Recognition of an MSP domain-containing protein by an antibody Fv

The target was an MSP domain-containing protein from Flavipsychrobacter stenotrophus, possibly a single domain of it. Every structure and binding effect described here was predicted by computation, not measured. Residues are numbered sequentially along each chain, not by an antibody convention.

Target sequence: MSNSIPQVKLANVDSAHTTFATILTNPRLTTGLPNCKVTEFTISFTIKDGKTFGPYPTHGNMLTDEQKIVLKNIRNEHVRILVERINIRCDEQDFQPKNIVLDF

Starting design: VH: EVQLLESGPELVRLGASVKVSCKASGYTFTDNHMYWVKQSHGKSLEWIGYINPYLDRTSYNQKFKGKATLTVDKSSSTAFMHLNSLTSEDSAVYYCARDLLSPSSGKIEGYWGQGTSVTVSS VL: DIVMTQAAPSVPVTPGESVSISCRSSKSLDELETVTYLYWFLQRPGQSPQLLIYRASNRASGVPDRFSGSGSGTAFTLRISKVEAEDVGVYYCMQDYSRQLTFGGGTKLDVK

Computed backbone of the complex, before any changes:
């Protein structure tokens, strides 16, 4: 359907590995294109024991205060972040980019 | 307590249109997508589409594009499904169902309307 | 579209016994070993569907412990231990991997 859906990034991270500080400093999803906005996403955090926080459906492009608190409380764990059900709107069209998986 | 109350049964003629309503209560209507599901007699469930009532954004099963139109009225917390150009294959029970993922509860819960029977007569 | 197949249209069971219901998908429902997008619903006679299991193995709120889900990839199982009379109905699997949701054909649990 789309030959080139814009890439979405959390905290502008280019790789699958990052840091807690990087995420908390820039807790938003971006497309890198001025005509595209992230309008919704769902985020969850999984720690080594297999415990998962979320999934948290979210309006807009920013982690909520509650989600940031969860992340702060597990900052010393190895955390896998899944961002799914992402919608971007480019002008008046919606696109569903691939999920994001990050570790810290 | 979350409730989804659908409109009553519909008997309609071939080629006509029908609009099914789903009134939500017990939660913030704009927090969750609203799904619509078709069940023909004696058959499985088919997803029709969903609407994000916060953004008025829809997503449709390709099979139902052009057949179904999903809308919401935020002021009445009501979702609607409009079916056009009815044929006998549209005779079914139609459910509204709230998205399983809710930001307000932290729980994974399924809430469905009671179903609306649509019968298309010749 | 991802095709969901429930090979058994019905399964007989006696109250107090255990039963397993199978579901296959035409494509893996796993996302990088993070999540499996497989769901189970029960539709009791004359009622709307009820969520039992989400993401392959997690019970929804209020669902009794006798219901358990397992599986990954393309093959999934719902197990009901110590079946009760209220468990009668049709069980459906569903996938949400493709954002084009599809259901299995259903398996009727025929409780004696």
């Amino acid at each position: 359907m789309s030959n080139s859906i814009p890439q979405v990034k959390l905290a502008n991270v280019d790789s699958a590995h990052t840091t807690f500080a990087t995420i908390l400093t820039n807790p938003r999803l971006t497309t890198g294109l001025p005509n595209c906005k992230v309008t919704e996403f769902t985020i969850s955090f999984t720690i080594k024991d297999g415990k998962t926080f979320g999934p948290y459906p979210t309006h807009g492009n920013m982690l909520t205060d509650e989600q940031k608190i969860v992340l702060k409380n597990i900052r010393n764990e190895h955390v896998r972040i899944l961002v799914e059900r992402i919608n971007i709107r480019c002008d008046e069209q919606d696109f569903q980019p691939k999920n994001i998986v990050l570790d810290f | 307590e979350v409730q989804l109350l659908e409109s009553g049964p519909e008997l309609v003629r071939l080629g006509a249109s029908v609009k099914v309503s789903c009134k939500a209560s017990g939660y913030t209507f704009t927090d969750n997508h609203m799904y619509w599901v078709k069940q023909s007699h004696g058959k499985s469930l088919e997803w029709i589409g969903y609407i994000n009532p916060y953004l008025d954004r829809t997503s449709y099963n390709q099979k139902f594009k052009g057949k179904a139109t999903l809308t919401v009225d935020k002021s009445s917390s009501t979702a609607f499904m409009h079916l056009n150009s009815l044929t006998s294959e549209d005779s079914a029970v139609y459910y509204c169902a709230r998205d399983l993922l809710s930001p307000s509860s932290g729980k994974i819960e399924g809430y469905w309307g009671q179903g609306t029977s649509v019968t298309v007569s010749s | 579209d991802i095709v969901m197949t429930q090979a058994a249209p019905s399964v007989p069971v006696t109250p107090g016994e255990s039963v397993s219901i199978s579901c296959r998908s035409s494509k893996s429902l796993d996302e990088l070993e993070t999540v499996t997008y497989l769901y189970w619903f029960l539709q009791r006679p004359g009622q709307s569907p009820q969520l039992l299991i989400y993401r392959a193995s997690n019970r929804a709120s209020g669902v009794p412990d006798r219901f358990s889900g397992s599986g990954s990839g393309t093959a999934f199982t719902l197990r009901i231990s110590k079946v009760e009379a209220e468990d009668v109905g049709v069980y459906y699997c569903m996938q949400d991997y493709s954002r084009q949701l599809t259901f299995g054909g259903g398996t009727k649990l025929d409780v004696k």

The starting Fv lay across a surface formed largely of strands. VH H33, N52 and R57 converged on target E40, while VH T30 and Y54 met target H59. VH D99 and VL D96 formed salt bridges with target R85, and VL Y37 and R55 engaged target E84. CDR-H3 covered target P55 and P57, and CDR-L1 reached target R80, L82, N99 and V101. Each round mutated the parent sequence, meaning the best design up to that point.

Round 1. Following VH L101->Y, predicted affinity for the target increased relative to the parent sequence. In CDR-H3, leucine had rested against target R85. Tyrosine kept that contact and extended to target P55 and P57. Aromatic rings stack well against proline, which probably favored the larger side chain. The mutation was carried forward.

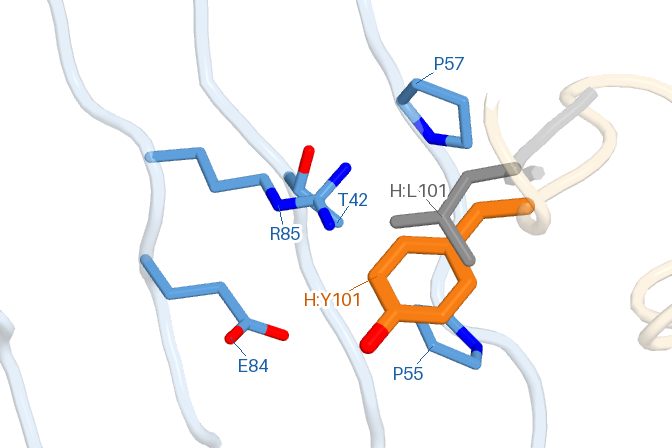
VH L101->Y is shown with target T42, P55, P57, E84 and R85, with the old side chain gray, the new one orange and target residues blue. In every panel, a dashed line is a polar contact in that particular model; the text follows the consensus of the predictions, so the two can differ.

Round 2. Variant VH D99->S was predicted to be affinity-lowering. The CDR-H3 aspartate had formed a salt bridge with target R85, whereas the short, neutral serine found no lasting partner. VH Y101 and VL R99 also lost touch with R85, and VH P103 with target P57, suggesting that the charge pair organized its surroundings. The aspartate was retained.

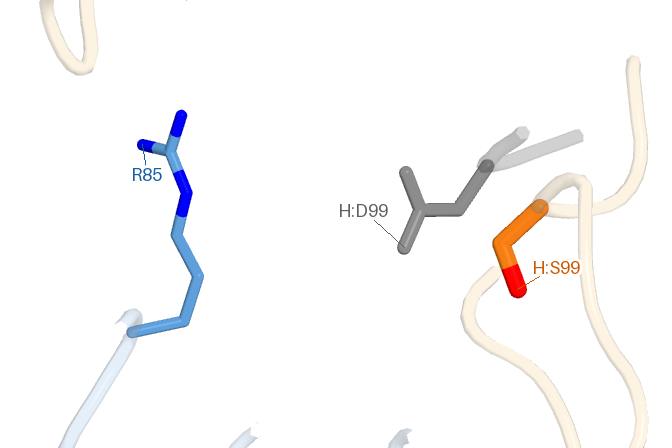
VH D99->S is shown with target R85.

Round 3. For the modelled complex, VH R57->S + VL D96->Y was a strongly affinity-reducing change. VH R57 in CDR-H2 had paired with target E40 and lain against target N87 and D94, while VL D96 in CDR-L3 had paired with target R85. The variant could not be placed reliably on the target, so its contacts were unknown. Removing both salt bridges was a plausible cause, though the share of each was unresolved. Neither mutation was kept.

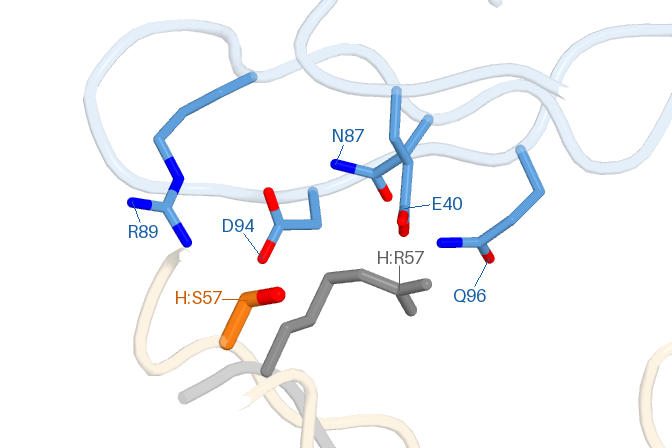
VH R57->S is shown with target E40, N87, R89, D94 and Q96.

Round 4. With VH Y54->F + VH R57->Y, computed affinity fell below that of the parent sequence. Phenylalanine did not maintain the contact that VH Y54 had made with target H59. The new tyrosine stayed against target N87 and D94 and hydrogen-bonded to N87, but the salt bridge to target E40 was gone. VH L55 also gained a backbone hydrogen bond with target R89. These gains apparently did not offset the losses, and both CDR-H2 mutations were discarded.

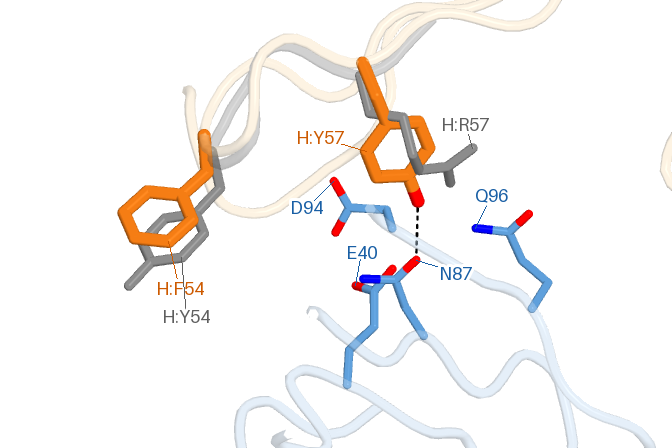
VH Y54->F + VH R57->Y is shown with target E40, N87, D94 and Q96, the old binder laid onto the new pose.

Round 5. Variant VL E31->T was classed as affinity-lowering in the prediction. The CDR-L1 glutamate had touched target N99, which the shorter threonine did not reliably reach. Across the interface, VH R57 exchanged its salt bridge with target E40 for one with target D94 and approached the like-charged target R89. The penalty may therefore have involved more than the local loss. The parent sequence stood.

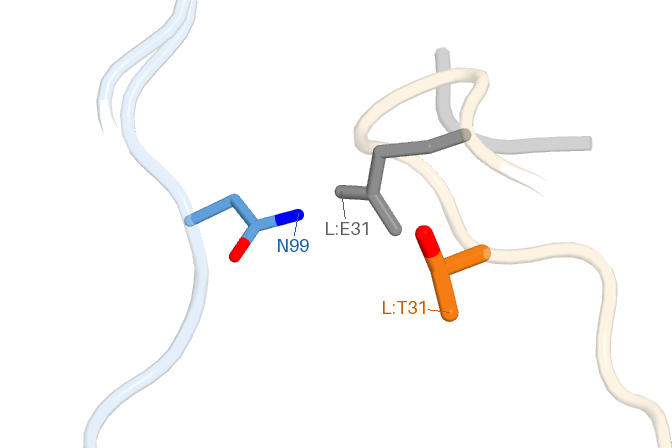
VL E31->T is shown with target N99.

Round 6. In the modelled complex, VH L55->D was an affinity-enhancing change. The CDR-H2 leucine had leaned on target T39, while aspartate made no persistent contact, and in later models it lay near the like-charged target E40. The contacts did not explain the gain. The variant became the parent sequence.

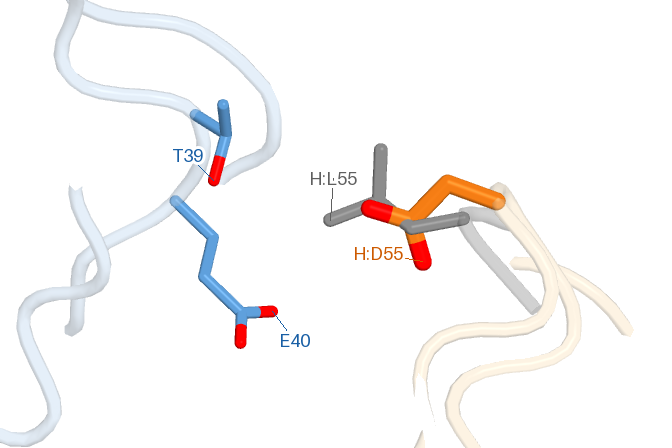
VH L55->D is shown with target T39 and E40.

Round 7. After VL T34->L, predicted affinity was essentially maintained. Threonine in CDR-L1 had contacted target R80 and L82, and leucine added target V101. A nonpolar side chain is compatible with this patch, but the extra reach brought no clear benefit, and the mutation was not adopted in this round.

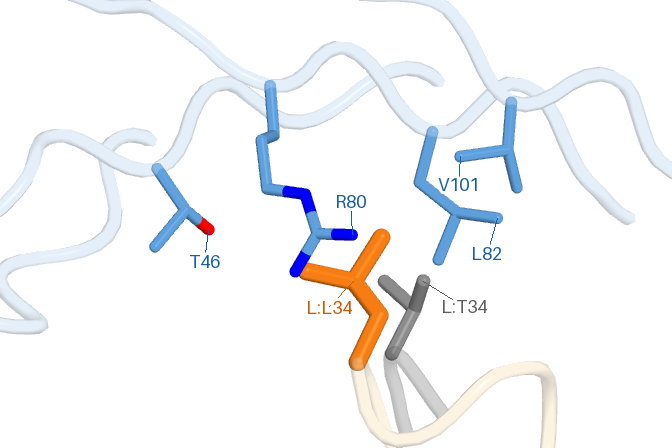
VL T34->L is shown with target T46, R80, L82 and V101.

Round 8. Variant VL T34->I + VL Y37->R was predicted to be strongly affinity-lowering. Isoleucine kept target R80 but traded L82 for V101. VL Y37 had lain against target E84 and hydrogen-bonded to it and to target N99, whereas arginine offered only a salt bridge to E84. Since VL R55 had paired with E84 from the start, another cation may have been a poor exchange for the ring. The effects could not be separated, and both mutations were dropped.

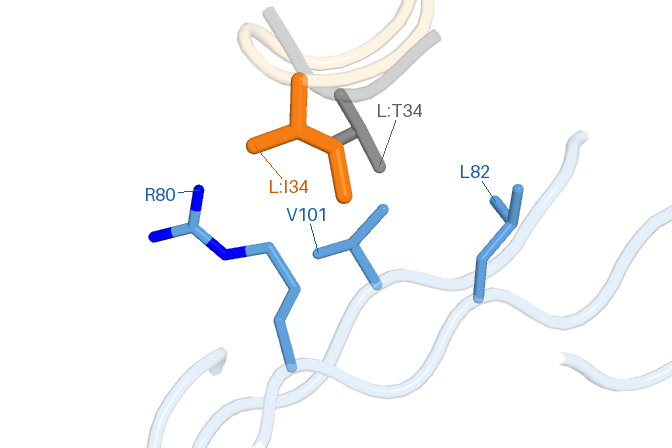
VL T34->I is shown with target R80, L82 and V101.

Round 9. For the computed complex, VL T34->L + VL R99->N was an affinity-enhancing change. Leucine now met target T46, R80 and V101 instead of R80 and L82. In CDR-L3, asparagine preserved the arginine's contact with target R85 without placing a positive charge beside it, and VL E31 gained a hydrogen bond to target N99. Because the leucine alone had been neutral, relief of repulsion was a reasonable inference, although the mutations may have cooperated. Both were carried forward.

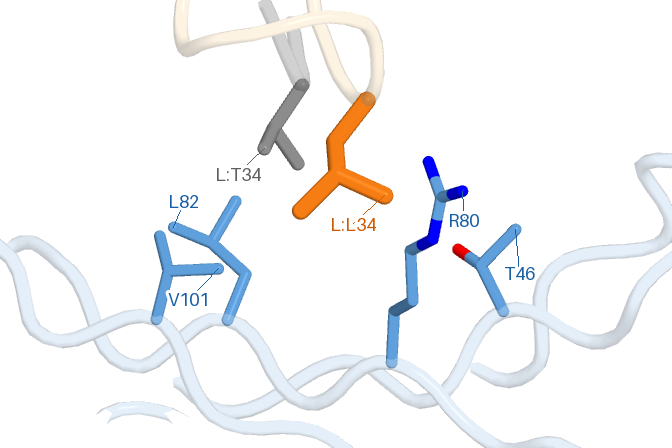
VL T34->L is shown with target T46, R80, L82 and V101.

Round 10. Following VH G110->A + VL L32->S, predicted affinity rose above that of the parent sequence. Neither glycine nor alanine in CDR-H3 engaged the target consistently, and serine in CDR-L1 touched target V101 as leucine had. Alanine may have stiffened its loop, or serine may have suited a partly exposed site, but the contacts offered no explanation. Both mutations entered the parent sequence.

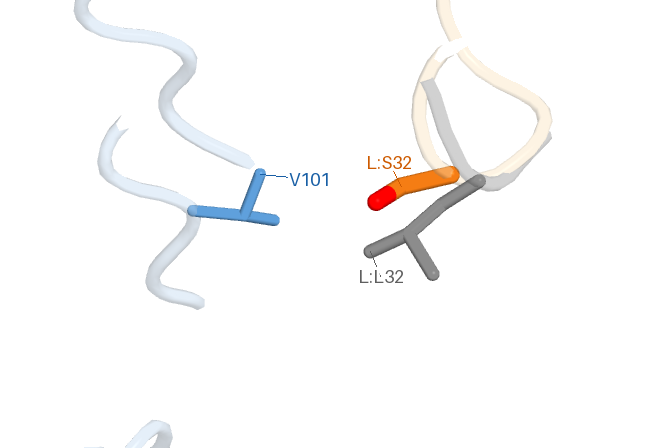
VL L32->S is shown with target V101.

Round 11. Variant VH H33->K was computed to be affinity-lowering. The CDR-H1 histidine's hydrogen bond to target E40 became a salt bridge. With VH R57 already paired to that glutamate, a flexible lysine that is costly to desolvate may have offered less than the compact ring. Histidine was retained.

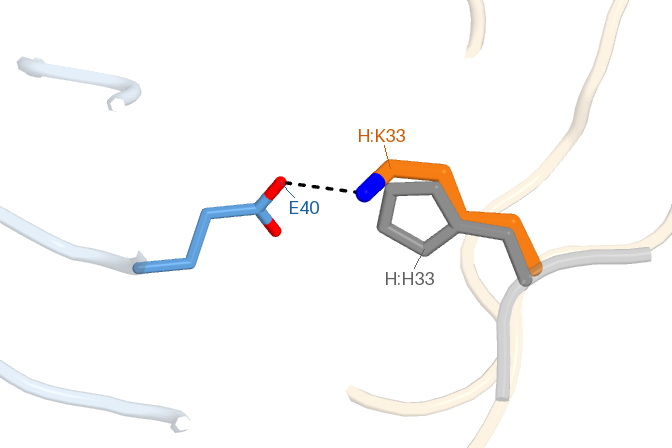
VH H33->K is shown with target E40.

Round 12. In the predicted complex, VH Y54->R was an affinity-reducing change. Both side chains lay against target H59, so no lost contact accounted for the result. The rigid phenol ring may have fitted the histidine better than a flexible cation. The mutation was discarded.

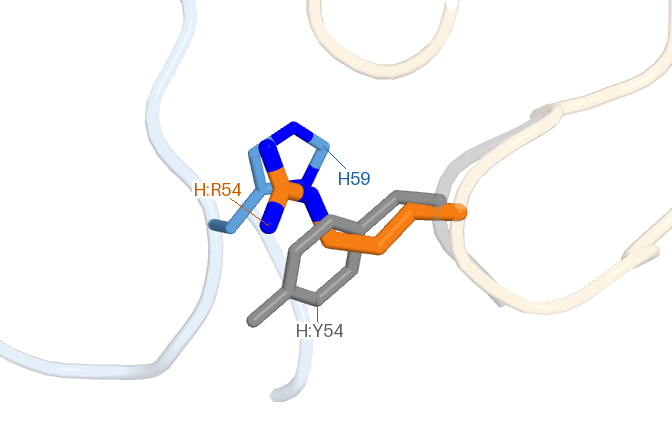
VH Y54->R is shown with target H59.

Round 13. With VH T30->S, computed affinity stayed about level with that of the parent sequence. This CDR-H1 position hydrogen-bonded to target H59 through its backbone both before and after, which probably made the threonine's methyl group dispensable. The parent sequence was left unchanged.

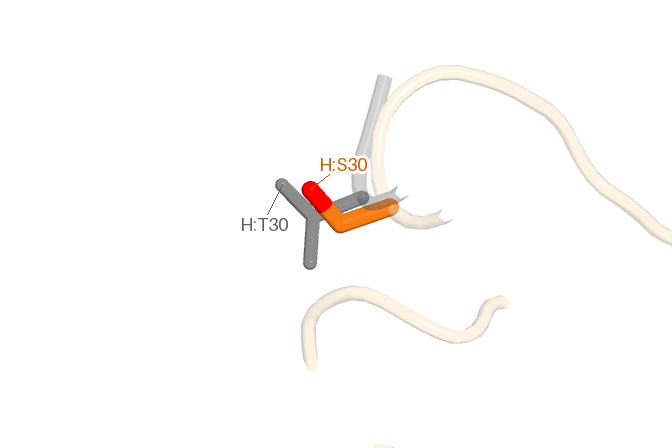
VH T30->S is shown with no target residue close enough to be drawn.

Round 14. Variant VH Y54->R + VL Y97->S was predicted to be strongly affinity-lowering. Arginine remained against target H59 and added a hydrogen bond to it. Neither residue at VL 97 in CDR-L3 held a contact with the target, yet VH Y101 lost the hydrogen bond and packing it had by then established with target E84. The decline exceeded that of the arginine alone, suggesting that VL Y97 supported the binding loops indirectly. Neither mutation was kept.

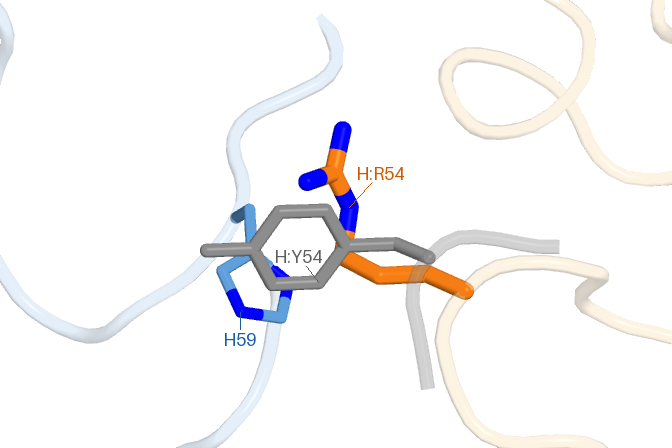
VH Y54->R is shown with target H59.

Round 15. For the modelled complex, VH D31->S + VH N52->M was an affinity-reducing change. VH 31 in CDR-H1 grazed target H59 before and after, with serine also brushing target P57. In CDR-H2, methionine gave up the asparagine's hydrogen bond to target E40 and settled against H59. VH D55 no longer lay close to E40, but any relief was evidently insufficient. The lost hydrogen bond was the likelier cause, though it was not tested alone. Both mutations were dropped.

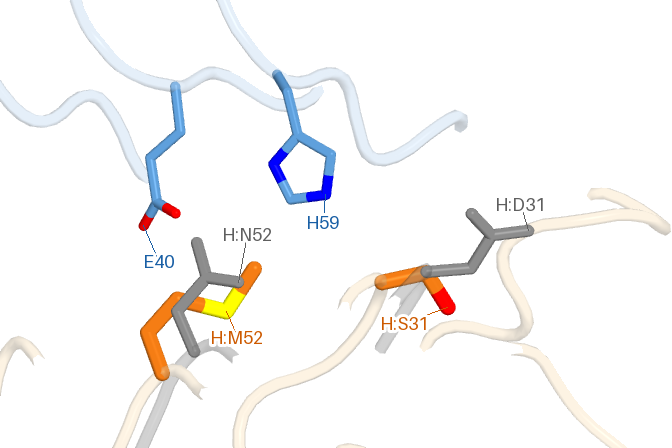
VH D31->S + VH N52->M is shown with target E40 and H59.

Round 16. After VH Y101->L + VL E31->G, predicted affinity decreased sharply. Leucine still touched target T42, P55, P57 and R85, but lacked the tyrosine's packing and hydrogen bond with target E84. Glycine lost the glutamate's contact and hydrogen bond with target N99. VH I108 also left target P55, VL S32 left target V101, and VH D55 moved away from target E40. Rounds 1 and 5 suggested that both mutations contributed, and the parent sequence stood.

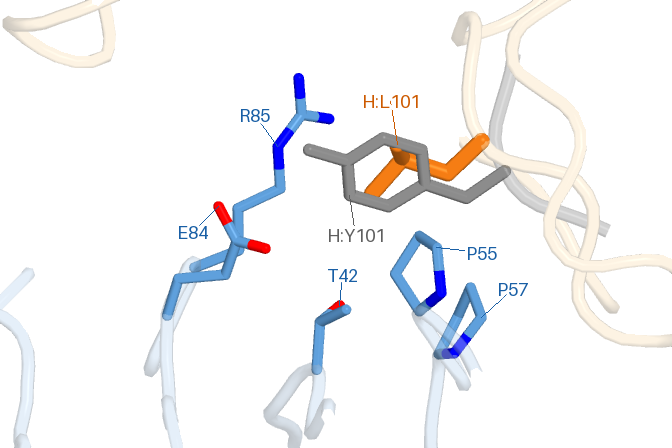
VH Y101->L is shown with target T42, P55, P57, E84 and R85.

Round 17. Variant VH T30->S + VH Y54->S was computed to be strongly affinity-lowering. The backbone hydrogen bond and the ring contact with target H59 gave way to glancing contacts. VH Y101 also lost its packing against target E84, and VH D55 was no longer near target E40. Since VH T30->S alone had been tolerated, removal of the ring was probably the main cause. Both mutations were discarded.

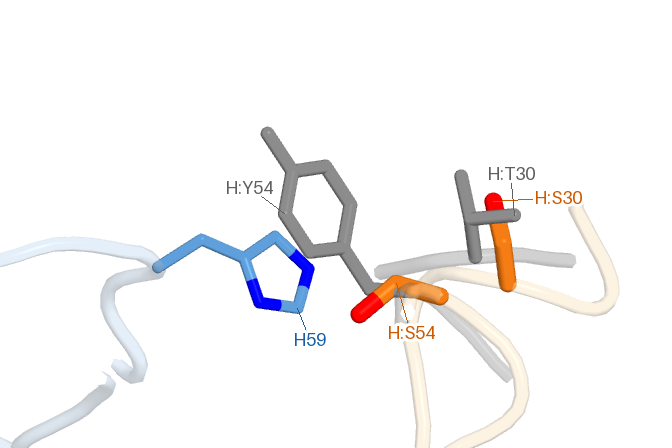
VH T30->S + VH Y54->S is shown with target H59.

The best design was the one reached in round 10, carrying VH L55->D + VH L101->Y + VH G110->A + VL L32->S + VL T34->L + VL R99->N. Its interface was modelled with confidence, and its predicted binding was far better than that of the starting design.

Final design: VH: EVQLLESGPELVRLGASVKVSCKASGYTFTDNHMYWVKQSHGKSLEWIGYINPYDDRTSYNQKFKGKATLTVDKSSSTAFMHLNSLTSEDSAVYYCARDLYSPSSGKIEAYWGQGTSVTVSS VL: DIVMTQAAPSVPVTPGESVSISCRSSKSLDESELVTYLYWFLQRPGQSPQLLIYRASNRASGVPDRFSGSGSGTAFTLRISKVEAEDVGVYYCMQDYSNQLTFGGGTKLDVK

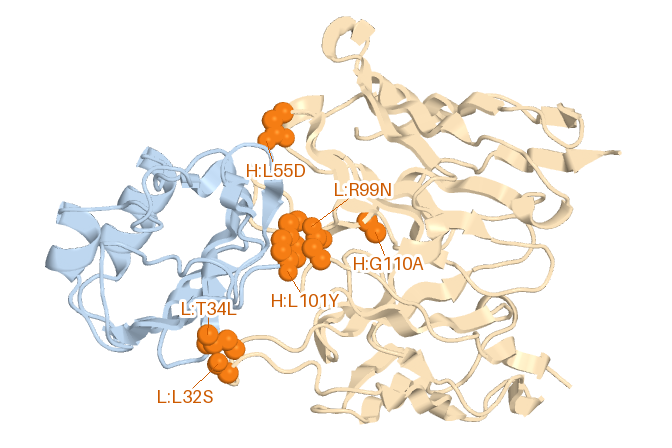
The whole final complex is shown with the target pale blue, the binder pale orange and the side chains that differ from the start as orange spheres.

The predictions favored an interface built around target E40, H59, E84 and R85. At E40 they favored the hydrogen-bonding VH H33 and N52 together with the positive VH R57. At R85 they favored the acidic VH D99 and VL D96, with a neutral neighbor at VL 99. Tyrosine was preferred at VH 101, spanning target P55, P57, E84 and R85, at VH 54 against H59, and probably at VL 37, which joined VL R55 at E84. Target N99 was better served by a long polar side chain, VL E31, than by a short one. VH 30 accepted serine and VL 34 accepted leucine, while VH D55 and the pair VH A110 and VL S32 were favored for reasons the contacts left open. The predictions argued against removing the established salt bridges, against replacing rings with lysine or arginine merely to pair charges, and against shrinking a residue such as VL Y97 simply because it did not touch the target.